Mutating a minibinder against a putative transcriptional regulator

The target is the putative alkaline phosphatase synthesis transcriptional regulatory protein.

Target sequence: MSELQKIVLAEDNSLLSSLLKFRLEKEGYKLLIADNGKKAIELIEEHKPELILTDIMMPFISGLEVISHVRYKLNMLTPIIVFSAAGQEEIVLKAFNLGATDFMSKPFSPNELVIRIKRLLR

Starting binder: MSKEEKKLEKEAKELEKRIRRALKAFRRLAKRKKDKANLKLIDQAFQKIEEIKEIEDLENRRENFELLLEVVEFKFKELKKR

Modelled complex:
Amino acid sequence: MSELQKIVLAEDNSLLSSLLKFRLEKEGYKLLIADNGKKAIELIEEHKPELILTDIMMPFISGLEVISHVRYKLNMLTPIIVFSAAGQEEIVLKAFNLGATDFMSKPFSPNELVIRIKRLLR
Amino acid sequence: MSKEEKKLEKEAKELEKRIRRALKAFRRLAKRKKDKANLKLIDQAFQKIEEIKEIEDLENRRENFELLLEVVEFKFKELKKR
Repeated sequence: MSELQKIVLAEDNSLLSSLLKFRLEKEGYKLLIADNGKKAIELIEEHKPELILTDIMMPFISGLEVISHVRYKLNMLTPIIVFSAAGQEEIVLKAFNLGATDFMSKPFSPNELVIRIKRLLR
Repeated sequence: MSKEEKKLEKEAKELEKRIRRALKAFRRLAKRKKDKANLKLIDQAFQKIEEIKEIEDLENRRENFELLLEVVEFKFKELKKR
């Protein structure tokens, strides 16, 4: 009856995006996948997702630029979870300063990701 | 290593064997059907196995293998229907 809650995933690794799509759609979400930051911004503007997942390191437009755009160009308060590689504490701090909601280090637990998403989306 | 850690490690090794077996069968079918997208996915999945083996947290490793197996089996089953 009601539409599924939409999640935009900005991730250029096609296998990882397939794994997350499978797991999160099994949980009842609609996953919209962007393989770069520009496409991510387009999907966010068009679909107004309830949550955004973004890798920090992407070609052309980074996850930091996606966060900045969402918060300061679009003025959206949508929850944003950032994926980062181990040892990128400085970049993660920048993500939070730009308005990220949470972060997860790769390689992350799929089950833990689901728990965090559910907490943010109740 | 604790008893629970030994069990998780054994489960992860069994999951890896299942994934490799499924990928080999999946690859044979994908080659027969000339499915380039699935062949690329299969190559990435073999690489992902090696990445998952490097995960130190055994429960996290097992969870990642479980998800990979589910996706591989799902994609393989879909290809069989075509």

All structures and outcomes here come from computational predictions of the interface, not from measurements.

Carrying Lys48 to Phe, Asn64 to Met and Phe74 to Tyr, the binder is predicted to bind far worse than the reference (the best design so far, here the starting one). Phe48 keeps the contact with target Leu15 and adds Leu19, while Tyr74 still meets target Phe22. Met64 touches target Pro110 but loses asparagine's hydrogen bond to the Phe108 backbone, which may be the costly change. Binder Asn60 also loses its bond to the target's Ser109 backbone.

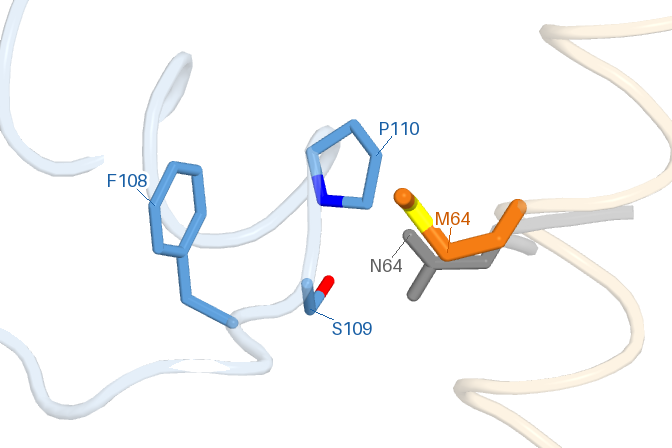
Asn64 to Met, with the old side chain gray, the new one orange and target Phe108, Ser109 and Pro110 blue. Throughout, dashed lines are the polar contacts of just the one model drawn; a bond that most other predictions lack is treated as absent in the text.

Evaluated together, Glu63 to Ile, Glu70 to Tyr, Val71 to Lys and Phe74 to Ile hurt predicted binding badly. No reliable bound pose emerges, so only the old contacts offer clues. Binder Val71 lies against target Leu19 and Phe22, a greasy spot that probably suits a charge poorly, and tyrosine cannot replace Glu70's salt bridge to target Lys26.

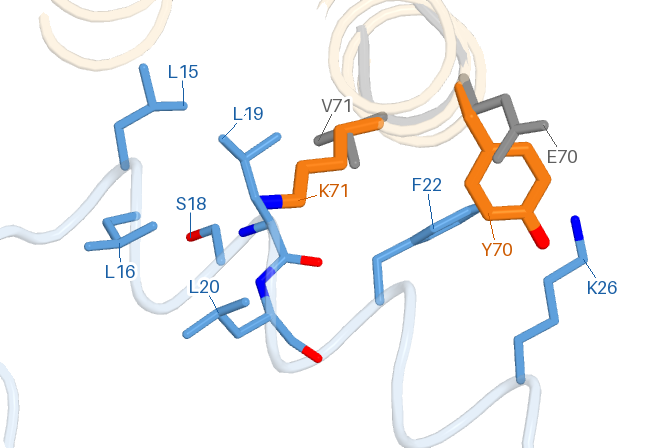
Val71 to Lys and Glu70 to Tyr, overlaid on the reference pose near target Leu19, Phe22 and Lys26.

With Ala45 to Gly, Asn60 to Leu and Glu70 to Val, the modelled binder is likely far looser than the reference. Its placement is uncertain. Leucine cannot make Asn60's hydrogen bonds to the target backbone at Pro107 and Ser109, valine cannot form the salt bridge, and glycine may destabilize the binder's second helix.

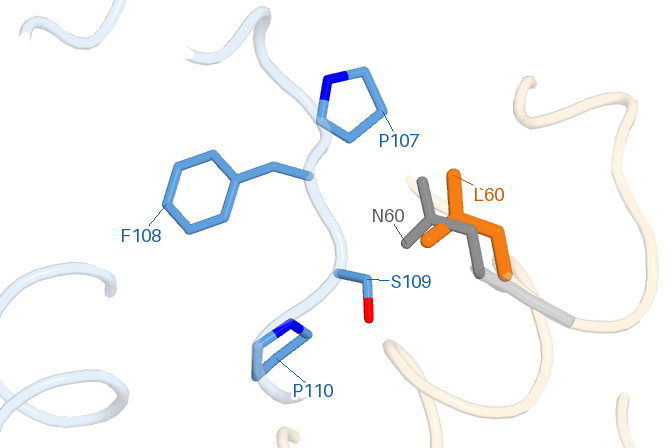
Asn60 to Leu beside target Pro107 through Pro110.

Introduced together, Gln44 to Met, Ala45 to Met, Asn60 to Gln and Asn64 to Ser are a large setback for predicted binding. The new contacts are unresolved. Both asparagines normally bond to the backbone of the target's Pro107 to Ser109 loop, so changing their reach may spoil the fit even though the replacements are polar.

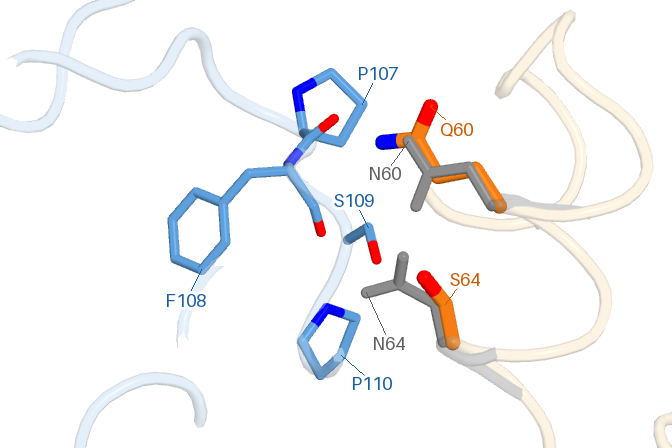
Asn60 to Gln and Asn64 to Ser, overlaid on the reference pose near target Pro107 through Pro110.

The sequence containing Leu41 to Ile, Ile55 to Leu, Glu63 to Lys and Leu67 to Val is predicted to bind much more loosely. It has no dependable pose. Binder Leu67 spans target Leu19, Arg23 and Pro110, and valine may be too short for that. Lysine may also disrupt the hydrogen bonds Glu63 makes to target Ser109 and Asn111.

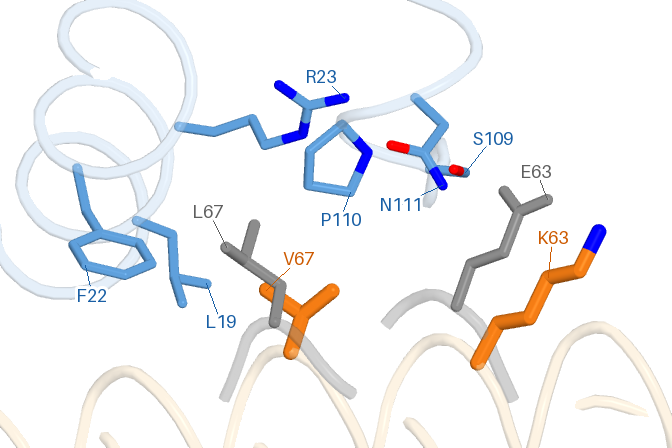
Leu67 to Val and Glu63 to Lys near target Leu19, Arg23, Pro110 and Asn111.

With Gln44 to Asp, Lys48 to Arg, Asn64 to Leu and Glu70 to Lys included, the binder is expected to fall far short of the reference. Asp44 bonds to target Asn13 instead of Ser14, and Arg48 leaves target Leu15 for the Phe108 backbone, which Leu64 no longer bonds. Binder Asn60 loses both backbone bonds. Lys70 makes no lasting contact, plausibly because target Lys26 repels it. New packing elsewhere evidently does not compensate.

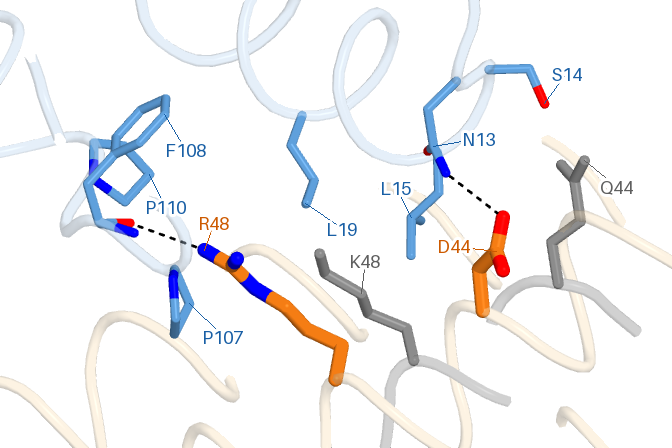
Lys48 to Arg and Gln44 to Asp near target Asn13, Ser14, Leu15 and Phe108.

Carrying Leu41 to Met, Gln44 to Leu, Glu70 to Trp and Phe74 to Tyr, the binder is greatly impaired in predicted binding. It cannot be placed reliably. The added hydrophobic surface presumably fails to make up for Gln44's hydrogen bond to target Ser14 and Glu70's pairing with target Lys26.

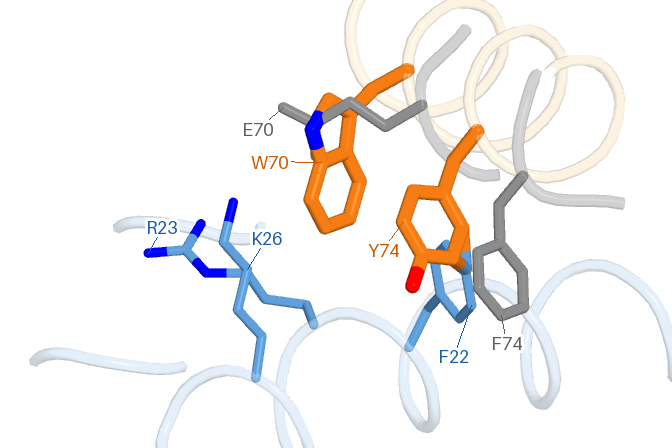
Glu70 to Trp and Phe74 to Tyr beside target Phe22, Arg23 and Lys26.

Binding is next computed for Leu41 to Glu, Gln44 to Gly and Leu67 to Phe, which hurt it severely. The pose is unclear, but the first two mutations remove side chains that cover target Leu15, and a rigid ring may not fit where binder Leu67 sits.

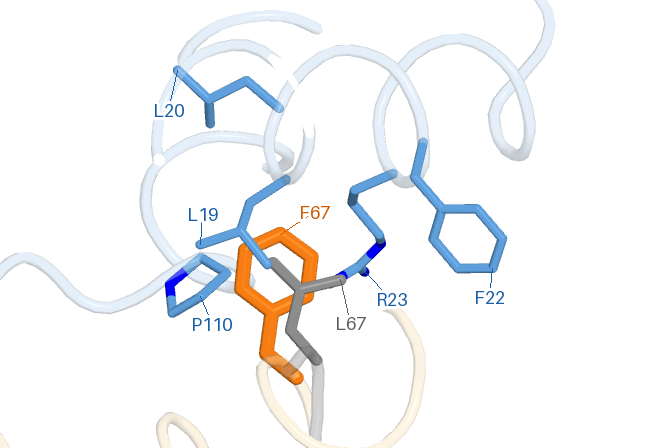
Leu67 to Phe among target Leu19, Phe22, Arg23 and Pro110.

For Leu67 to Ser, Leu68 to Thr, Glu70 to Asp and Phe74 to Arg, the prediction is a far looser binder. No convincing complex is found. Much of the third helix's hydrophobic face turns polar, probably leaving target Leu19 and Phe22 poorly covered.

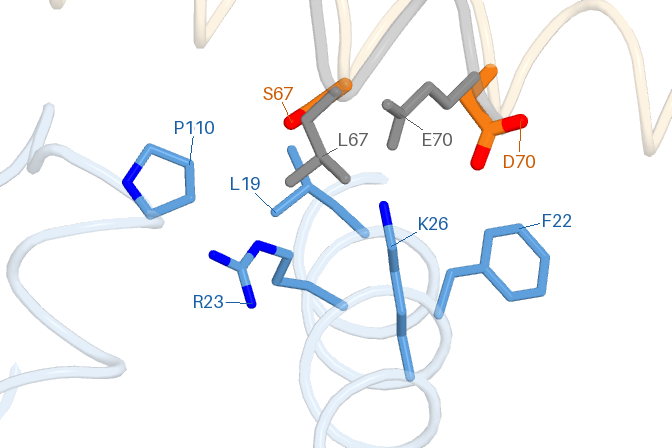
Leu67 to Ser and Glu70 to Asp near target Leu19, Phe22 and Lys26.

Introduced into the reference, Leu41 to Lys, Ile55 to Met, Glu63 to Asp and Leu67 to Phe are a major setback for modelled binding. The pose is again unreliable. Crowding at binder position 67 is one suspect, and a charge beside target Leu15 is another.

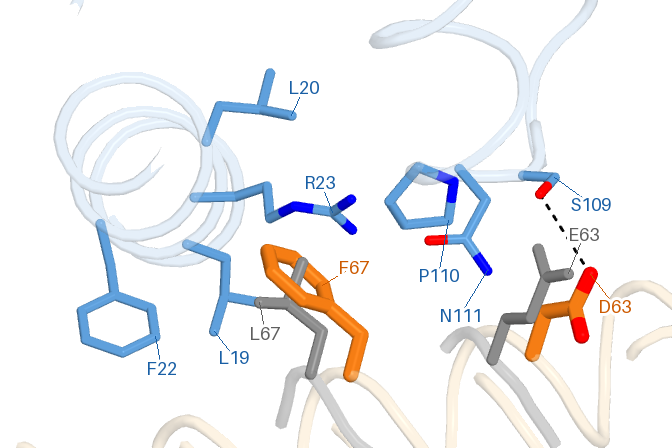
Leu67 to Phe and Glu63 to Asp near target Leu19, Ser109, Pro110 and Asn111.

The design containing Lys48 to Arg, Leu67 to Lys and Glu70 to Val is computed to bind much more loosely. Its contacts cannot be trusted, but Lys67 would bring positive charge next to target Leu19 and Arg23 just as the nearby salt bridge disappears.

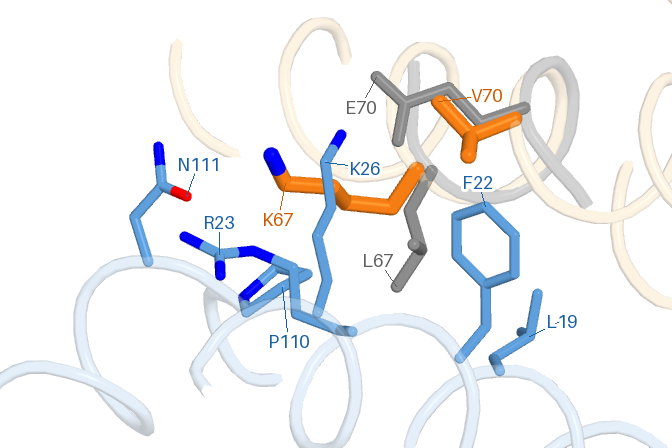
Leu67 to Lys and Glu70 to Val, overlaid on the reference pose near target Leu19, Arg23 and Lys26.

With Ser2 to Thr, Leu41 to Ile and Asn64 to Gln included, the binder is expected to underperform the reference. Thr2 makes no stable contact, Ile41 touches target Ser14 as well as Leu15, and Gln64 keeps the bond to target Phe108. Binder Gln44 switches its bond from target Ser14 to the Leu15 backbone, and binder Asn60 loses its bond to target Ser109. These shifts do not clearly explain the decline.

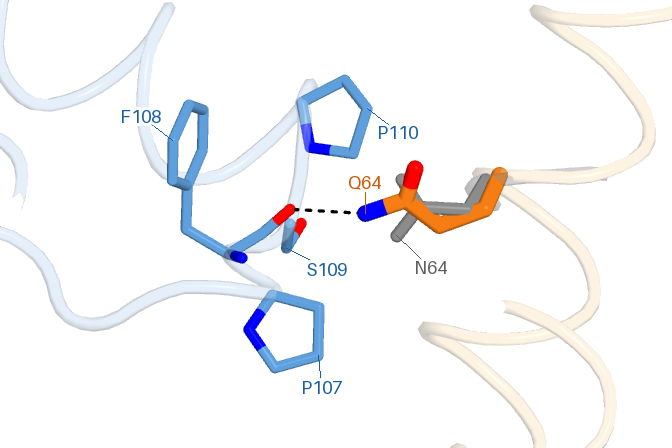
Asn64 to Gln beside target Pro107 through Pro110.

Carrying Gln44 to Val, Leu67 to Ile, Glu70 to Ile and Phe74 to Trp, the binder has sharply impaired predicted binding. No clear pose results. The polar links to target Ser14 and Lys26 cannot form, and three new beta-branched residues may weaken the binder's helices.

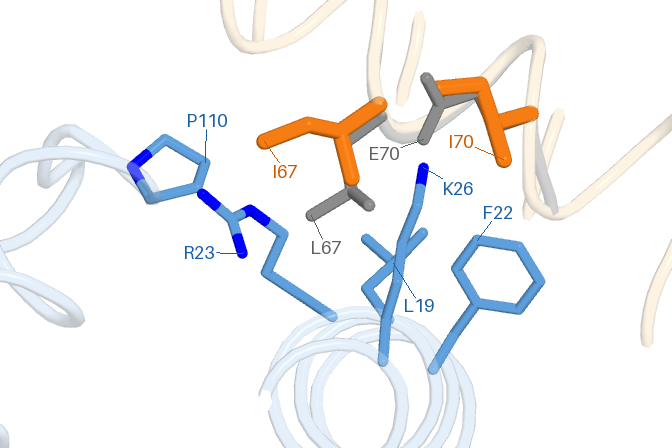
Leu67 to Ile and Glu70 to Ile, overlaid on the reference pose near target Leu19, Phe22 and Lys26.

Evaluated as a set, Glu5 to Asp, Ile55 to Val, Glu63 to Asp and Phe74 to Tyr hurt predicted binding. Asp5 is off the interface, and the others keep their target partners: Val55 with Pro107, Asp63 with Ser109 and Asn111, and Tyr74 with Phe22. Only binder Asn64's packing against target Pro110 is lost, a thin explanation.

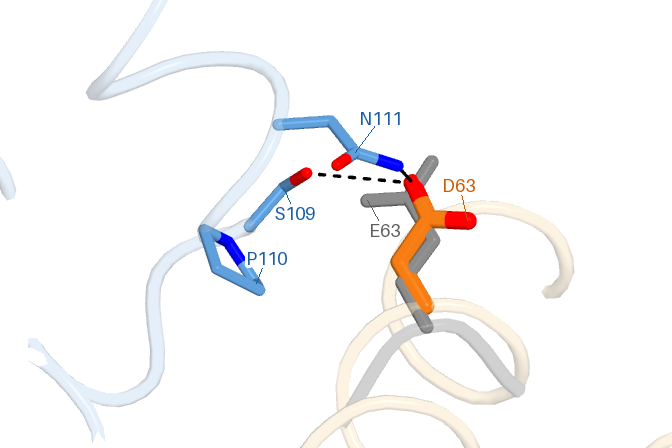
Glu63 to Asp beside target Ser109, Pro110 and Asn111.

With Leu41 to Phe, Ile55 to Lys, Glu63 to Ile and Leu67 to Arg, the modelled binder is likely much looser. Its position is undetermined. Charges replace the hydrophobic partners of target Pro107 and Pro110, while a hydrogen-bonding position turns greasy, probably a mismatch all along this target segment.

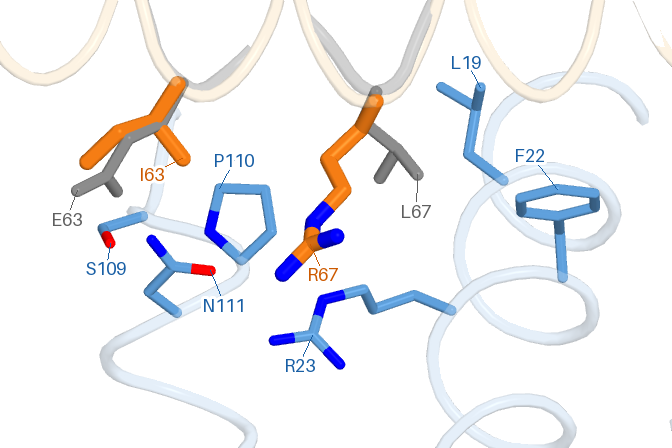
Leu67 to Arg and Glu63 to Ile, overlaid on the reference pose near target Arg23, Pro110 and Asn111.

Introduced together, Glu63 to Asp, Leu67 to Arg and Glu70 to Asp are a severe setback for predicted binding. No credible pose appears. Asp63 keeps its bonds in an earlier design, so suspicion falls more on Arg67 beside target Arg23, or on Asp70's shorter reach toward target Lys26.

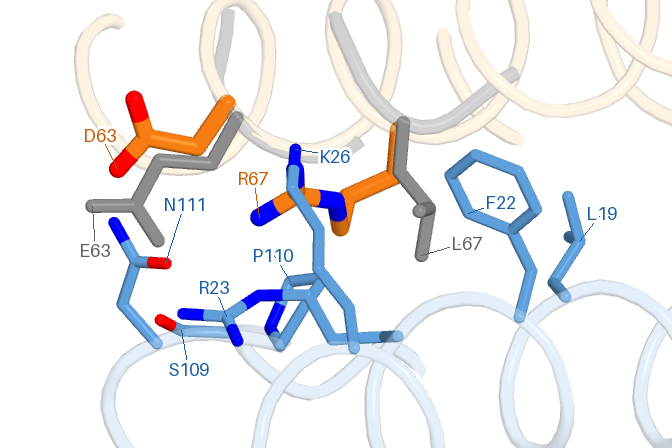
Leu67 to Arg and Glu63 to Asp, overlaid on the reference pose near target Arg23, Ser109 and Asn111.

The sequence containing Leu41 to Phe, Ala45 to Arg, Glu63 to Lys and Leu68 to Ile is predicted to bind far more loosely. The new geometry is uncertain. Binder Ala45 and Leu68 only graze target Leu15 in the reference, and bulky Arg45 and Phe41 may crowd that leucine. Lys63 also reverses the charge facing target Ser109 and Asn111.

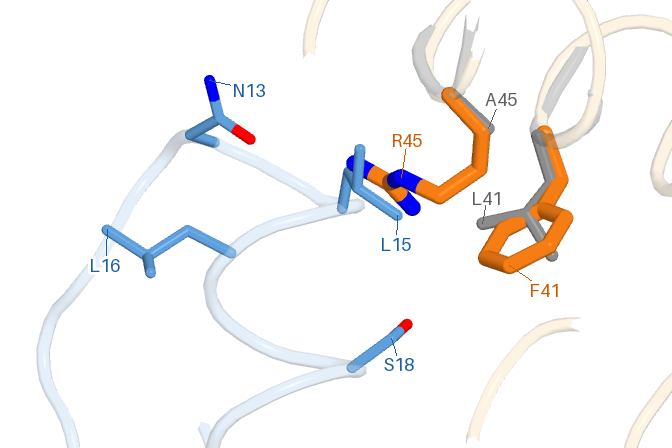
Ala45 to Arg and Leu41 to Phe, overlaid on the reference pose near target Asn13, Leu15 and Ser18.

With Lys24 to Arg, Leu41 to Ile, Ile52 to Val and Ile55 to Val included, the binder is expected to outbind the reference. This design replaces the starting one as the reference, and all four mutations carry forward. Positions 24 and 52 have no stable target contact before or after. Ile41 only brushes target Ser14, Leu15 and Ser18, where leucine rested against Leu15. The smaller Val55, in a binder loop, stays on target Pro107, joined by binder Glu51. Binder Gln44 moves its bond from target Ser14 to the Leu15 backbone. Ile41 and Val55 also occur in losing designs, and the contacts single out no cause for the gain.

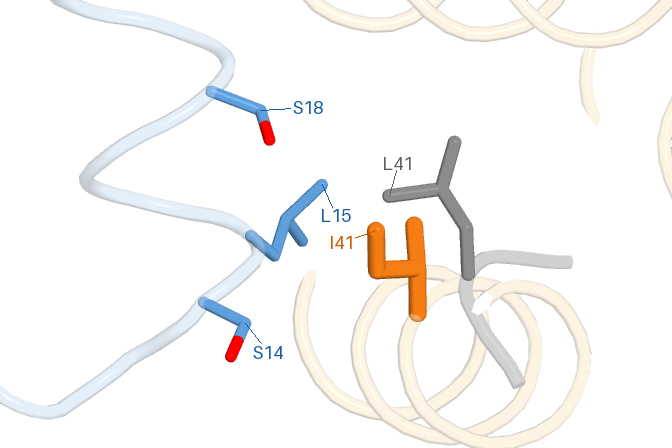
Leu41 to Ile beside target Ser14, Leu15 and Ser18.

Carrying Lys7 to Glu, Lys48 to Phe and Glu63 to Gln, the binder improves on the new reference in predicted binding, and all three are kept. Position 7 stays off the interface. Phe48 covers target Leu15 and Leu19, where lysine reached only Leu15. Gln63 keeps the bond to target Ser109, bonds to the Asn111 backbone and adds packing against Pro110. Binder Ala45 now settles on target Leu15 and binder Gln44 gains a bond to the target's Ser14 backbone, although binder Glu51 leaves target Pro107. Fuller cover of the leucines and a snugger amide plausibly both help, but neither is tested alone. Phe48 makes the same contacts in the very first design, so it is no guarantee.

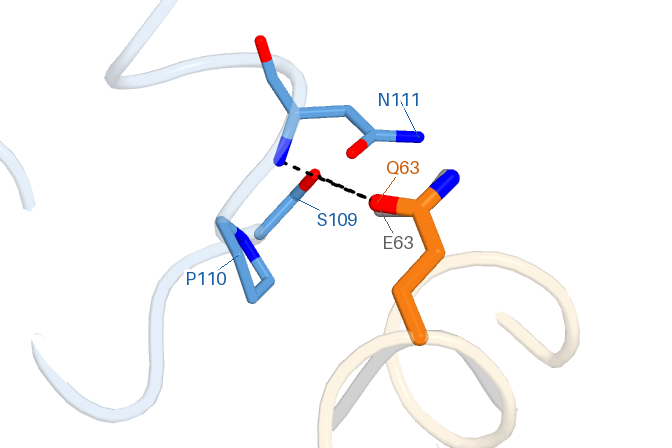
Glu63 to Gln beside target Ser109, Pro110 and Asn111.

That design is the best overall, with a confidently modelled interface and far better predicted binding than the start. It carries Lys7 to Glu, Lys24 to Arg, Leu41 to Ile, Lys48 to Phe, Ile52 to Val, Ile55 to Val and Glu63 to Gln.

Final binder: MSKEEKELEKEAKELEKRIRRALRAFRRLAKRKKDKANLKIIDQAFQFIEEVKEVEDLENRRQNFELLLEVVEFKFKELKKR

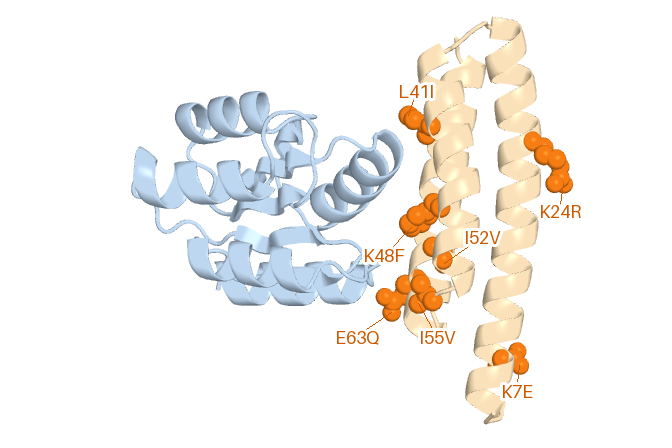
The final complex, with the target pale blue, the binder pale orange and the mutated side chains as orange spheres.

The predictions favor a hydrophobic binder face over target Leu15, Leu19 and Phe22, built from a small Ala45, aromatic Phe48 and Phe74, and aliphatic Leu67, Leu68 and Val71. Along target Pro107 to Asn111, they favor binder amides that can bond to the backbone (Asn60, Gln63 and Asn64), plus a compact hydrophobic residue at 55. At the edges, they favor binder Gln44 bonding to target Ser14 and Leu15, and binder Glu70 pairing with target Lys26.

The predictions disfavor adding charge within the hydrophobic face or trading those polar contacts for greasy bulk. Every design that replaces binder Gln44, Asn60, Asn64, Leu67, Glu70 or Phe74 fares worse, although the mutations always come in groups, so the importance of any one position remains an inference.